A binder for the Immunity protein 35 domain-containing protein from Lysobacter faces a mixed chemical surface. Much of the site consists of loops, where nonpolar side chains lie beside exposed backbone groups. Covering the nonpolar parts is generally rewarding, but a backbone group that loses its water needs a new hydrogen-bond partner.

Target sequence: MAAIDFEAARHLAQTRIASHAHLGQDEFVLVPEHTRETARGWVFFYNSREFVETGNASAMLAGNGPILVERDGTVIDLPTHCDWEEAIRTP

The starting design, a 64-residue minibinder: SVNERFRKVAKWLEKKGITPVFIDPVEIIPYLEELIKKLEKEAKTEEDFEILELAKEVRNYLRQ

Modelled complex:
Amino acid sequence: MAAIDFEAARHLAQTRIASHAHLGQDEFVLVPEHTRETARGWVFFYNSREFVETGNASAMLAGNGPILVERDGTVIDLPTHCDWEEAIRTP
Amino acid sequence: SVNERFRKVAKWLEKKGITPVFIDPVEIIPYLEELIKKLEKEAKTEEDFEILELAKEVRNYLRQ
């Protein structure tokens, strides 16, 4: 089984954050300039569309833990209380 | 929701000319800890105390 590429990983992350927005009226979008590629996969950061498009601090999310997409396509929500580098160090 | 509560705190900061930006939400926790310390010493108005309580609620949520 071949590893997924970045575009597939990004699509999986987009799907995950859309599911997080499902219960609210917000739209969530990736902030791709902050994406980190590691040996384990890609870490994606996201925020509300309003914040990303306008810069208004009052639209910024707090509960938006980063999304790890592993090279086999596994999608993991990272916690909000731990640095992303530390969070991905443990299986 | 935690996002609604955080947005109230952020709006209050914006009125004070303070616009912090957080990429990884873990960065929010130490910021709120310092804000809580400051408000515990300096809060005067009903609004200040409301923001203090909201900041504590968001900090506690993010720590779980």

All structures and binding outcomes here are computed predictions, with nothing measured experimentally. Each round makes one or two replacements in the binder and compares the result with the baseline, the best design up to that point.

## Round 1: Glu14 and Phe22

Changing Glu14 to Ser in helix 1 and Phe22 to Ala in the following loop is computed to be neutral, so the baseline stays. Glu14 only grazes the target, and serine makes no steady contact. Phe22 rests against target Met60, which alanine merely brushes. Neither original side chain appears essential.

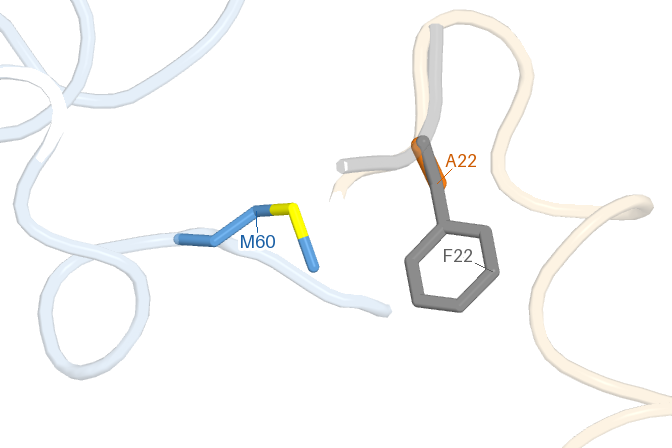
Phe22 to Ala beside target Met60, with the old side chain in gray, the new one in orange and the target in blue. In every panel, a dashed line is a polar contact in that particular model; the text follows the consensus of the predictions, so the two can differ.

## Round 2: Val26

Val26 to Lys, in helix 2, is computed to be unfavorable and is dropped. Valine lies against target Thr80, His81 and Cys82, whereas the lysine variant cannot be placed reliably. A flexible, charged chain may cover this patch poorly.

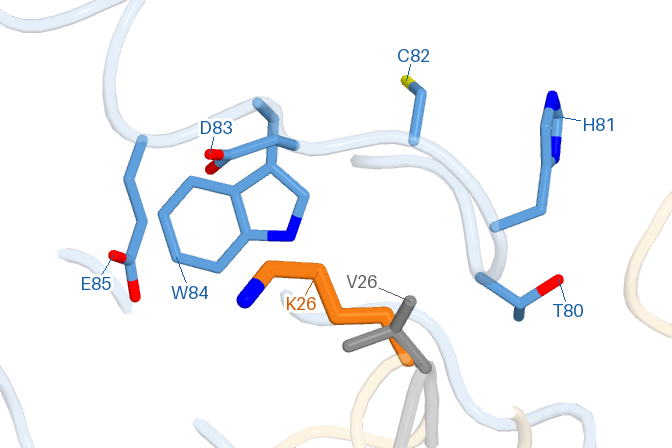
Val26 to Lys, with target residues Thr80 through Glu85.

## Round 3: Asp24

In the loop before helix 2, Asp24 to Trp is computed to be unfavorable. Aspartate touches target Phe45 and hydrogen-bonds to the backbone of target Trp84. The variant's position is uncertain, but a bulky indole cannot accept a hydrogen bond as a carboxylate does, which may explain the loss.

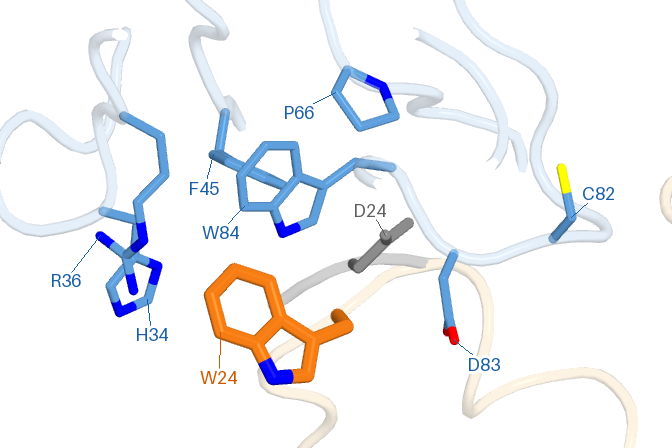
Asp24 to Trp among target residues including Phe45, Asp83 and Trp84.

## Round 4: Ala10 and Arg63

Together, Ala10 to Asp in helix 1 and Arg63 to His in helix 3 are computed to be strongly unfavorable. In the baseline, Ala10 sits against target Ala57, while Arg63 only skims target His81. No dependable arrangement emerges for the variant. Putting charge into a small nonpolar contact could be costly, but either replacement might be responsible.

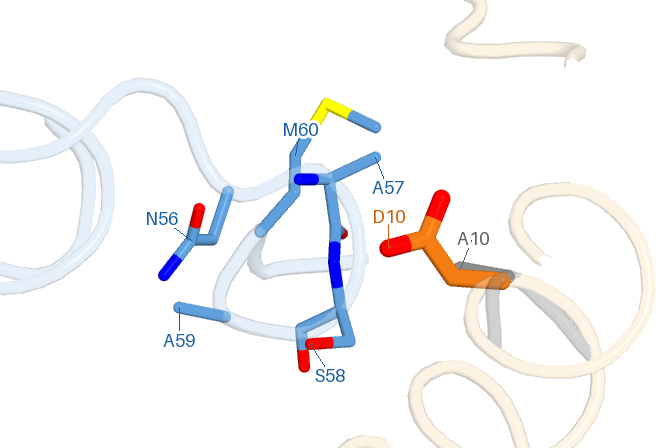
Ala10 to Asp, overlaid on the baseline pose, with target Asn56 through Met60.

## Round 5: Pro20

The loop replacement Pro20 to Leu is computed to be unfavorable. Proline makes only glancing contact with target Met60, and the variant has no clear placement, so contacts do not explain the result. Proline's ring restricts the backbone and may help shape this loop.

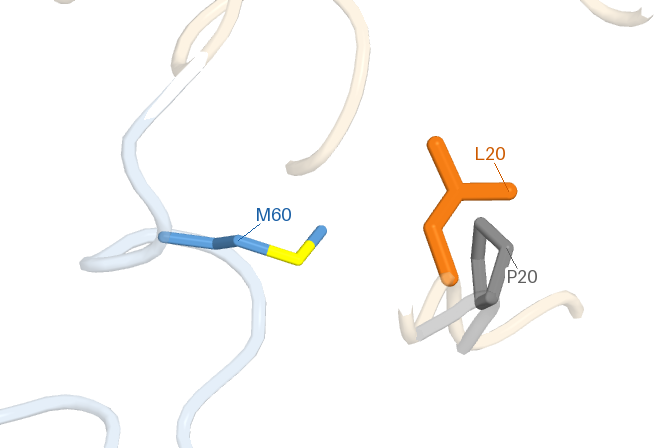
Pro20 to Leu near target Met60.

## Round 6: Val26

Val26 to Ile is computed to be unfavorable, leaving the starting design as the baseline. Isoleucine adds just one carbon, yet valine's fit against target Thr80, His81 and Cys82 gives way to an uncertain binding arrangement. Extra nonpolar bulk alone seems insufficient here.

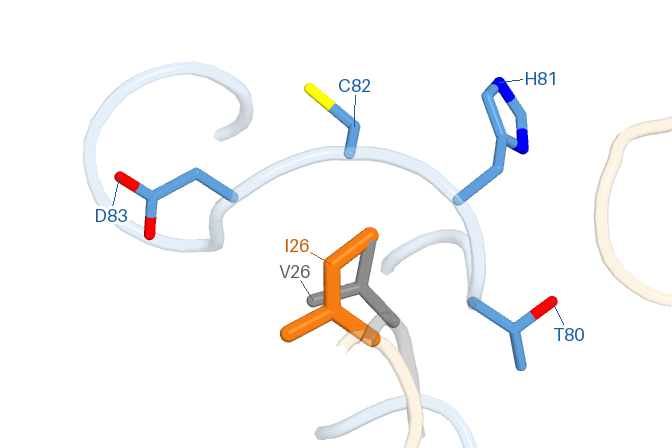
Val26 to Ile beside target Thr80, His81, Cys82 and Asp83.

## Round 7: Asp24

Asp24 to Glu is computed to be favorable and enters the baseline. Glutamate keeps the contact with target Phe45 and the hydrogen bond to the target's Trp84 backbone, and also reaches target Asp83. Nearby, binder Val26 trades its packing against target Thr80 for a hydrogen bond between their backbones, and binder Pro25 loses touch with target Pro66. The longer acid may preserve its anchor while letting helix 2 settle differently.

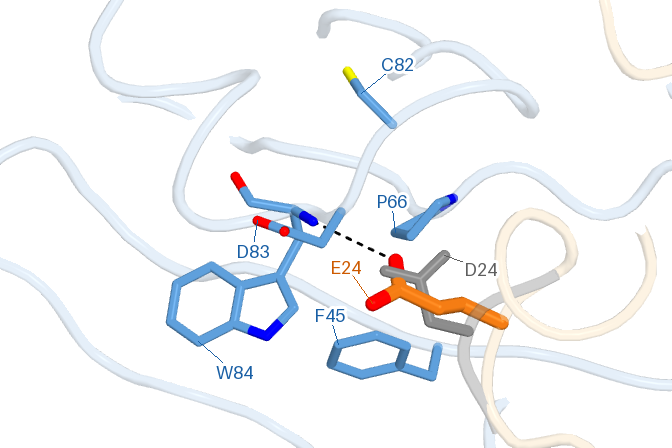
Asp24 to Glu, with target Phe45, Pro66, Cys82, Asp83 and Trp84.

## Round 8: Asn3

Near the start of helix 1, Asn3 to Val is computed to be strongly unfavorable. Asparagine leans on target Leu61 and hydrogen-bonds to the backbone of target Ala62 and Gly63. Valine's side chain cannot form such bonds, a plausible reason why this variant finds no reliable position.

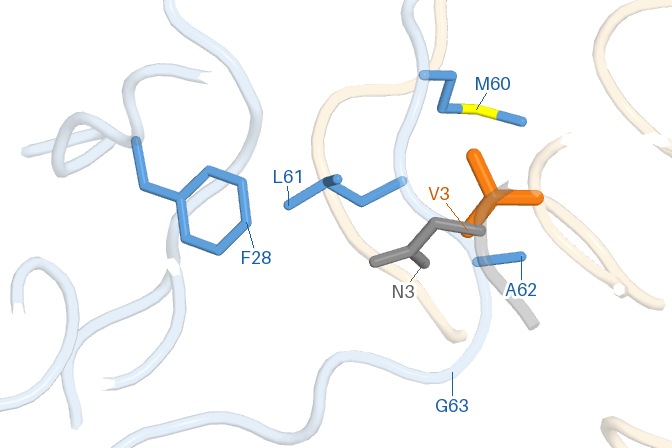
Asn3 to Val near target Leu61, Ala62 and Gly63.

## Round 9: Pro25

Pro25 to Ile, at the start of helix 2, is computed to be unfavorable by a wide margin. Proline nestles against target Asn64, Gly65 and Thr80, while the variant's contacts cannot be assigned with confidence. The compact ring probably suits both the start of a helix and this close approach to the target.

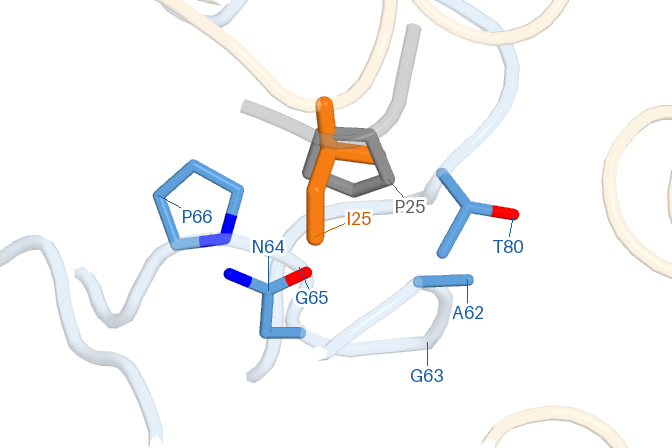
Pro25 to Ile, overlaid on the baseline pose, near target Asn64, Gly65, Pro66 and Thr80.

## Round 10: Val26

Val26 to Phe is computed to be favorable, and joins Glu24 in the baseline. Both residues contact target His81, Cys82 and Asp83 and share a backbone hydrogen bond with target Thr80. Elsewhere, binder Ala10 gains target Ser58, while binder Ile23 and Glu24 lose target Phe45 and Asp83, respectively.

Unchanged partners at position 26 do not explain the gain. A flat aromatic ring may cover them better than branched valine or isoleucine, or flexible lysine, although the last two were tried before Glu24 was present.

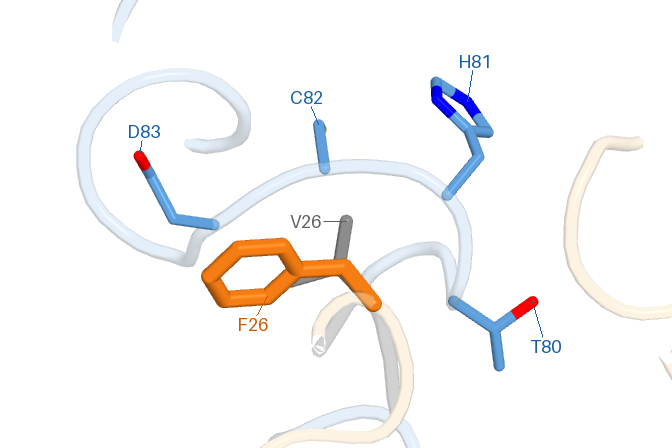
Val26 to Phe, with target Thr80 through Asp83.

## Round 11: Asn3

Changing Asn3 to Met is computed to be strongly unfavorable. Methionine only brushes target Leu61 and loses the hydrogen bonds to target Ala62 and Gly63. New contacts elsewhere, including binder Ile23 with target Phe45, do not compensate. As with valine, the likely problem is the missing polar amide.

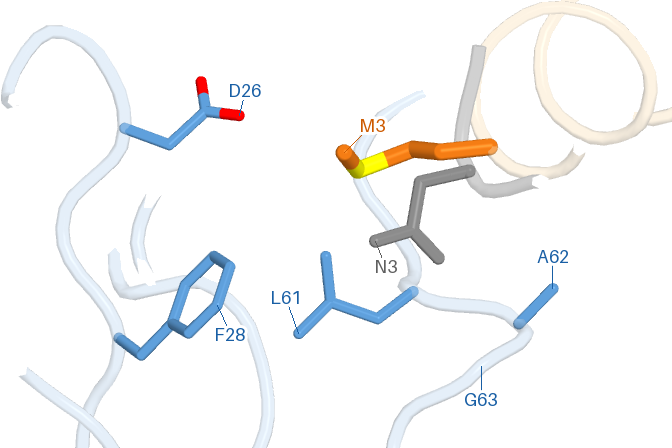
Asn3 to Met near target Phe28, Leu61, Ala62 and Gly63.

## Round 12: Arg7

In helix 1, Arg7 to Val is computed to be highly unfavorable. Arginine forms a salt bridge with target Asp26 and a hydrogen bond to the backbone of target Ala59. How the variant sits is unclear. Valine lacks arginine's reach and charge and is less suited to a helix, any of which could matter.

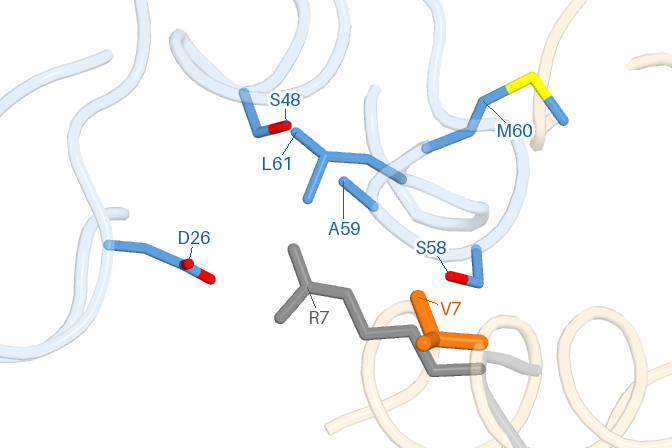
Arg7 to Val, overlaid on the baseline pose, near target Asp26, Ser58 and Ala59.

## Round 13: Phe26

Phe26 to Ser is computed to be strongly unfavorable, so phenylalanine stays. Serine retains the backbone bond to target Thr80 and touches target His81 and Cys82, but no longer reaches Asp83. Among other shifts, binder Leu62 loses its backbone bond to target His81. The ring's broad surface may both cover this loop and steady neighboring contacts.

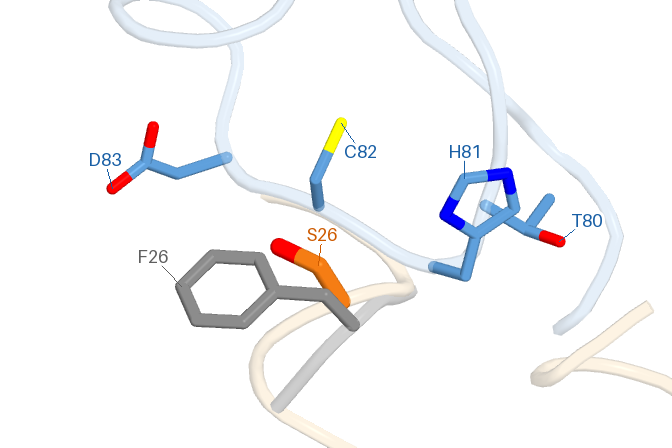
Phe26 to Ser beside target Thr80 through Asp83.

## Round 14: Glu14

Glu14 to Asn is computed to make essentially no difference and is not kept. Glutamate grazes target Asn56 and Ser58, and asparagine grazes only Ser58. Together with round 1, this suggests a tolerant position at the edge of the interface.

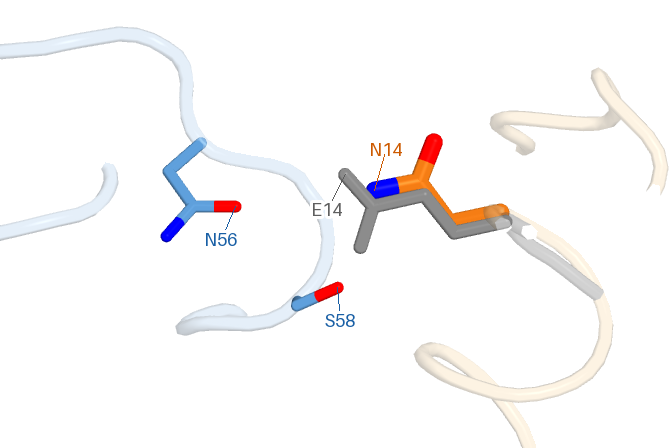
Glu14 to Asn, with target Asn56 and Ser58.

## Round 15: Asn3 and Phe26

The combination of Asn3 to Ala and Phe26 to Asn is computed to be strongly unfavorable. It removes the amide that bonds to target Ala62 and Gly63 and the ring that covers target His81 through Asp83, leaving no trustworthy placement. Earlier rounds suggest that both losses matter, but their shares cannot be separated.

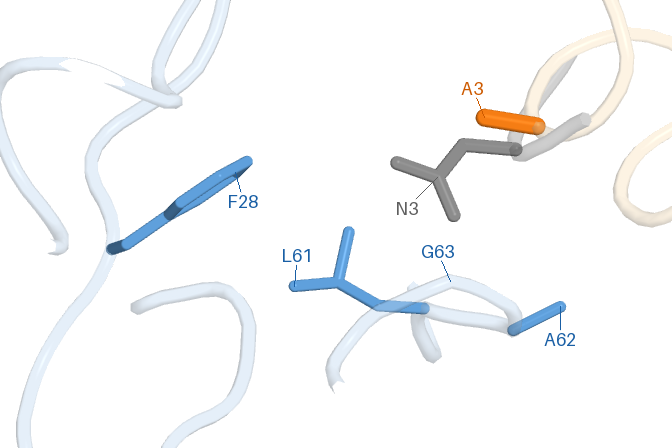
Asn3 to Ala, overlaid on the baseline pose, with target Phe28, Leu61, Ala62 and Gly63.

## Round 16: Arg7 and Thr19

Arg7 to Lys, paired with Thr19 to Asn in the loop, is computed to be strongly favorable, and both are kept. Lysine rests against target Ser58, giving up arginine's salt bridge to target Asp26 and hydrogen bond to target Ala59. Where threonine simply touches target Ala57, asparagine hydrogen-bonds to the backbone of target Gly55 and Ala57. Binder Ala10, Pro20 and Val21 also gain contact with that alanine, while binder Phe22 leaves target Met60.

A closer fit around this target loop may outweigh the lost interactions, though neither replacement is tested alone. The salt bridge appears dispensable in this combination.

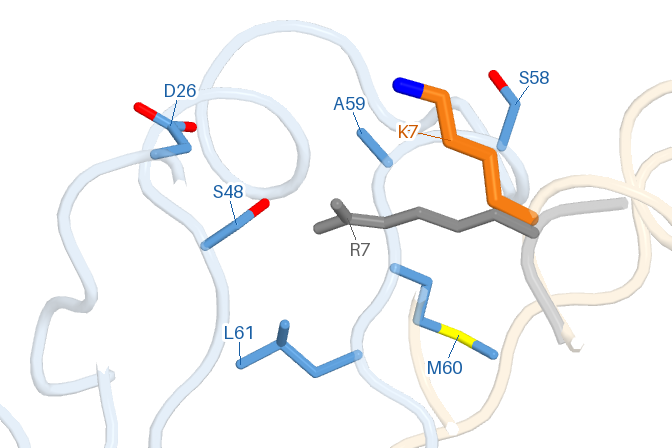
Arg7 to Lys near target Asp26, Ser58 and Ala59.

## The final design

The best design carries Arg7 to Lys, Thr19 to Asn, Asp24 to Glu and Val26 to Phe. It is computed to be far more favorable than the start, and its interface is predicted with confidence.

Final sequence: SVNERFKKVAKWLEKKGINPVFIEPFEIIPYLEELIKKLEKEAKTEEDFEILELAKEVRNYLRQ

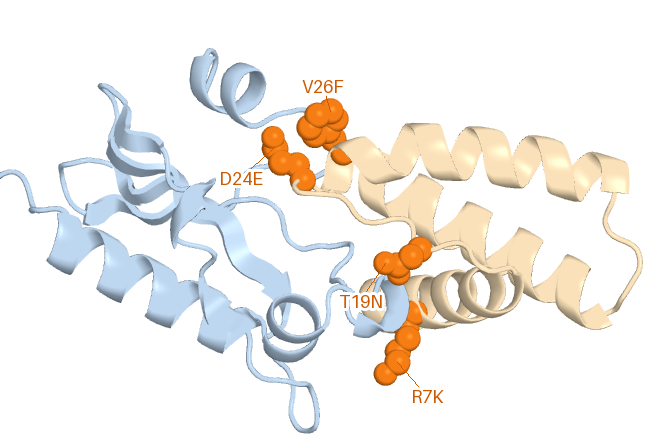
The whole final complex, with the target in pale blue, the binder in pale orange and side chains that differ from the start as orange spheres.

The predictions favor polar binder side chains that meet the target's backbone: Asn3 for target Ala62 and Gly63, Glu24 for target Trp84, and Asn19, introduced together with Lys7, for target Gly55 and Ala57. Around these anchors they favor closely fitting shapes, with compact Pro25 against target Asn64, Gly65 and Thr80, and aromatic Phe26 across target His81 through Asp83. They also favor keeping binder Pro20. Binder Phe6, Val21, Ile23, Ile28 and Leu62 supply further nonpolar contact, though none is tested by replacement.

Binder position 14 appears to allow some choice among polar residues. Elsewhere on the binder, the predictions argue against nonpolar replacements at 3, valine at 7, tryptophan at 24, isoleucine at 25, and lysine, isoleucine or serine at 26. With less certainty, they also favor keeping position 10 small and uncharged.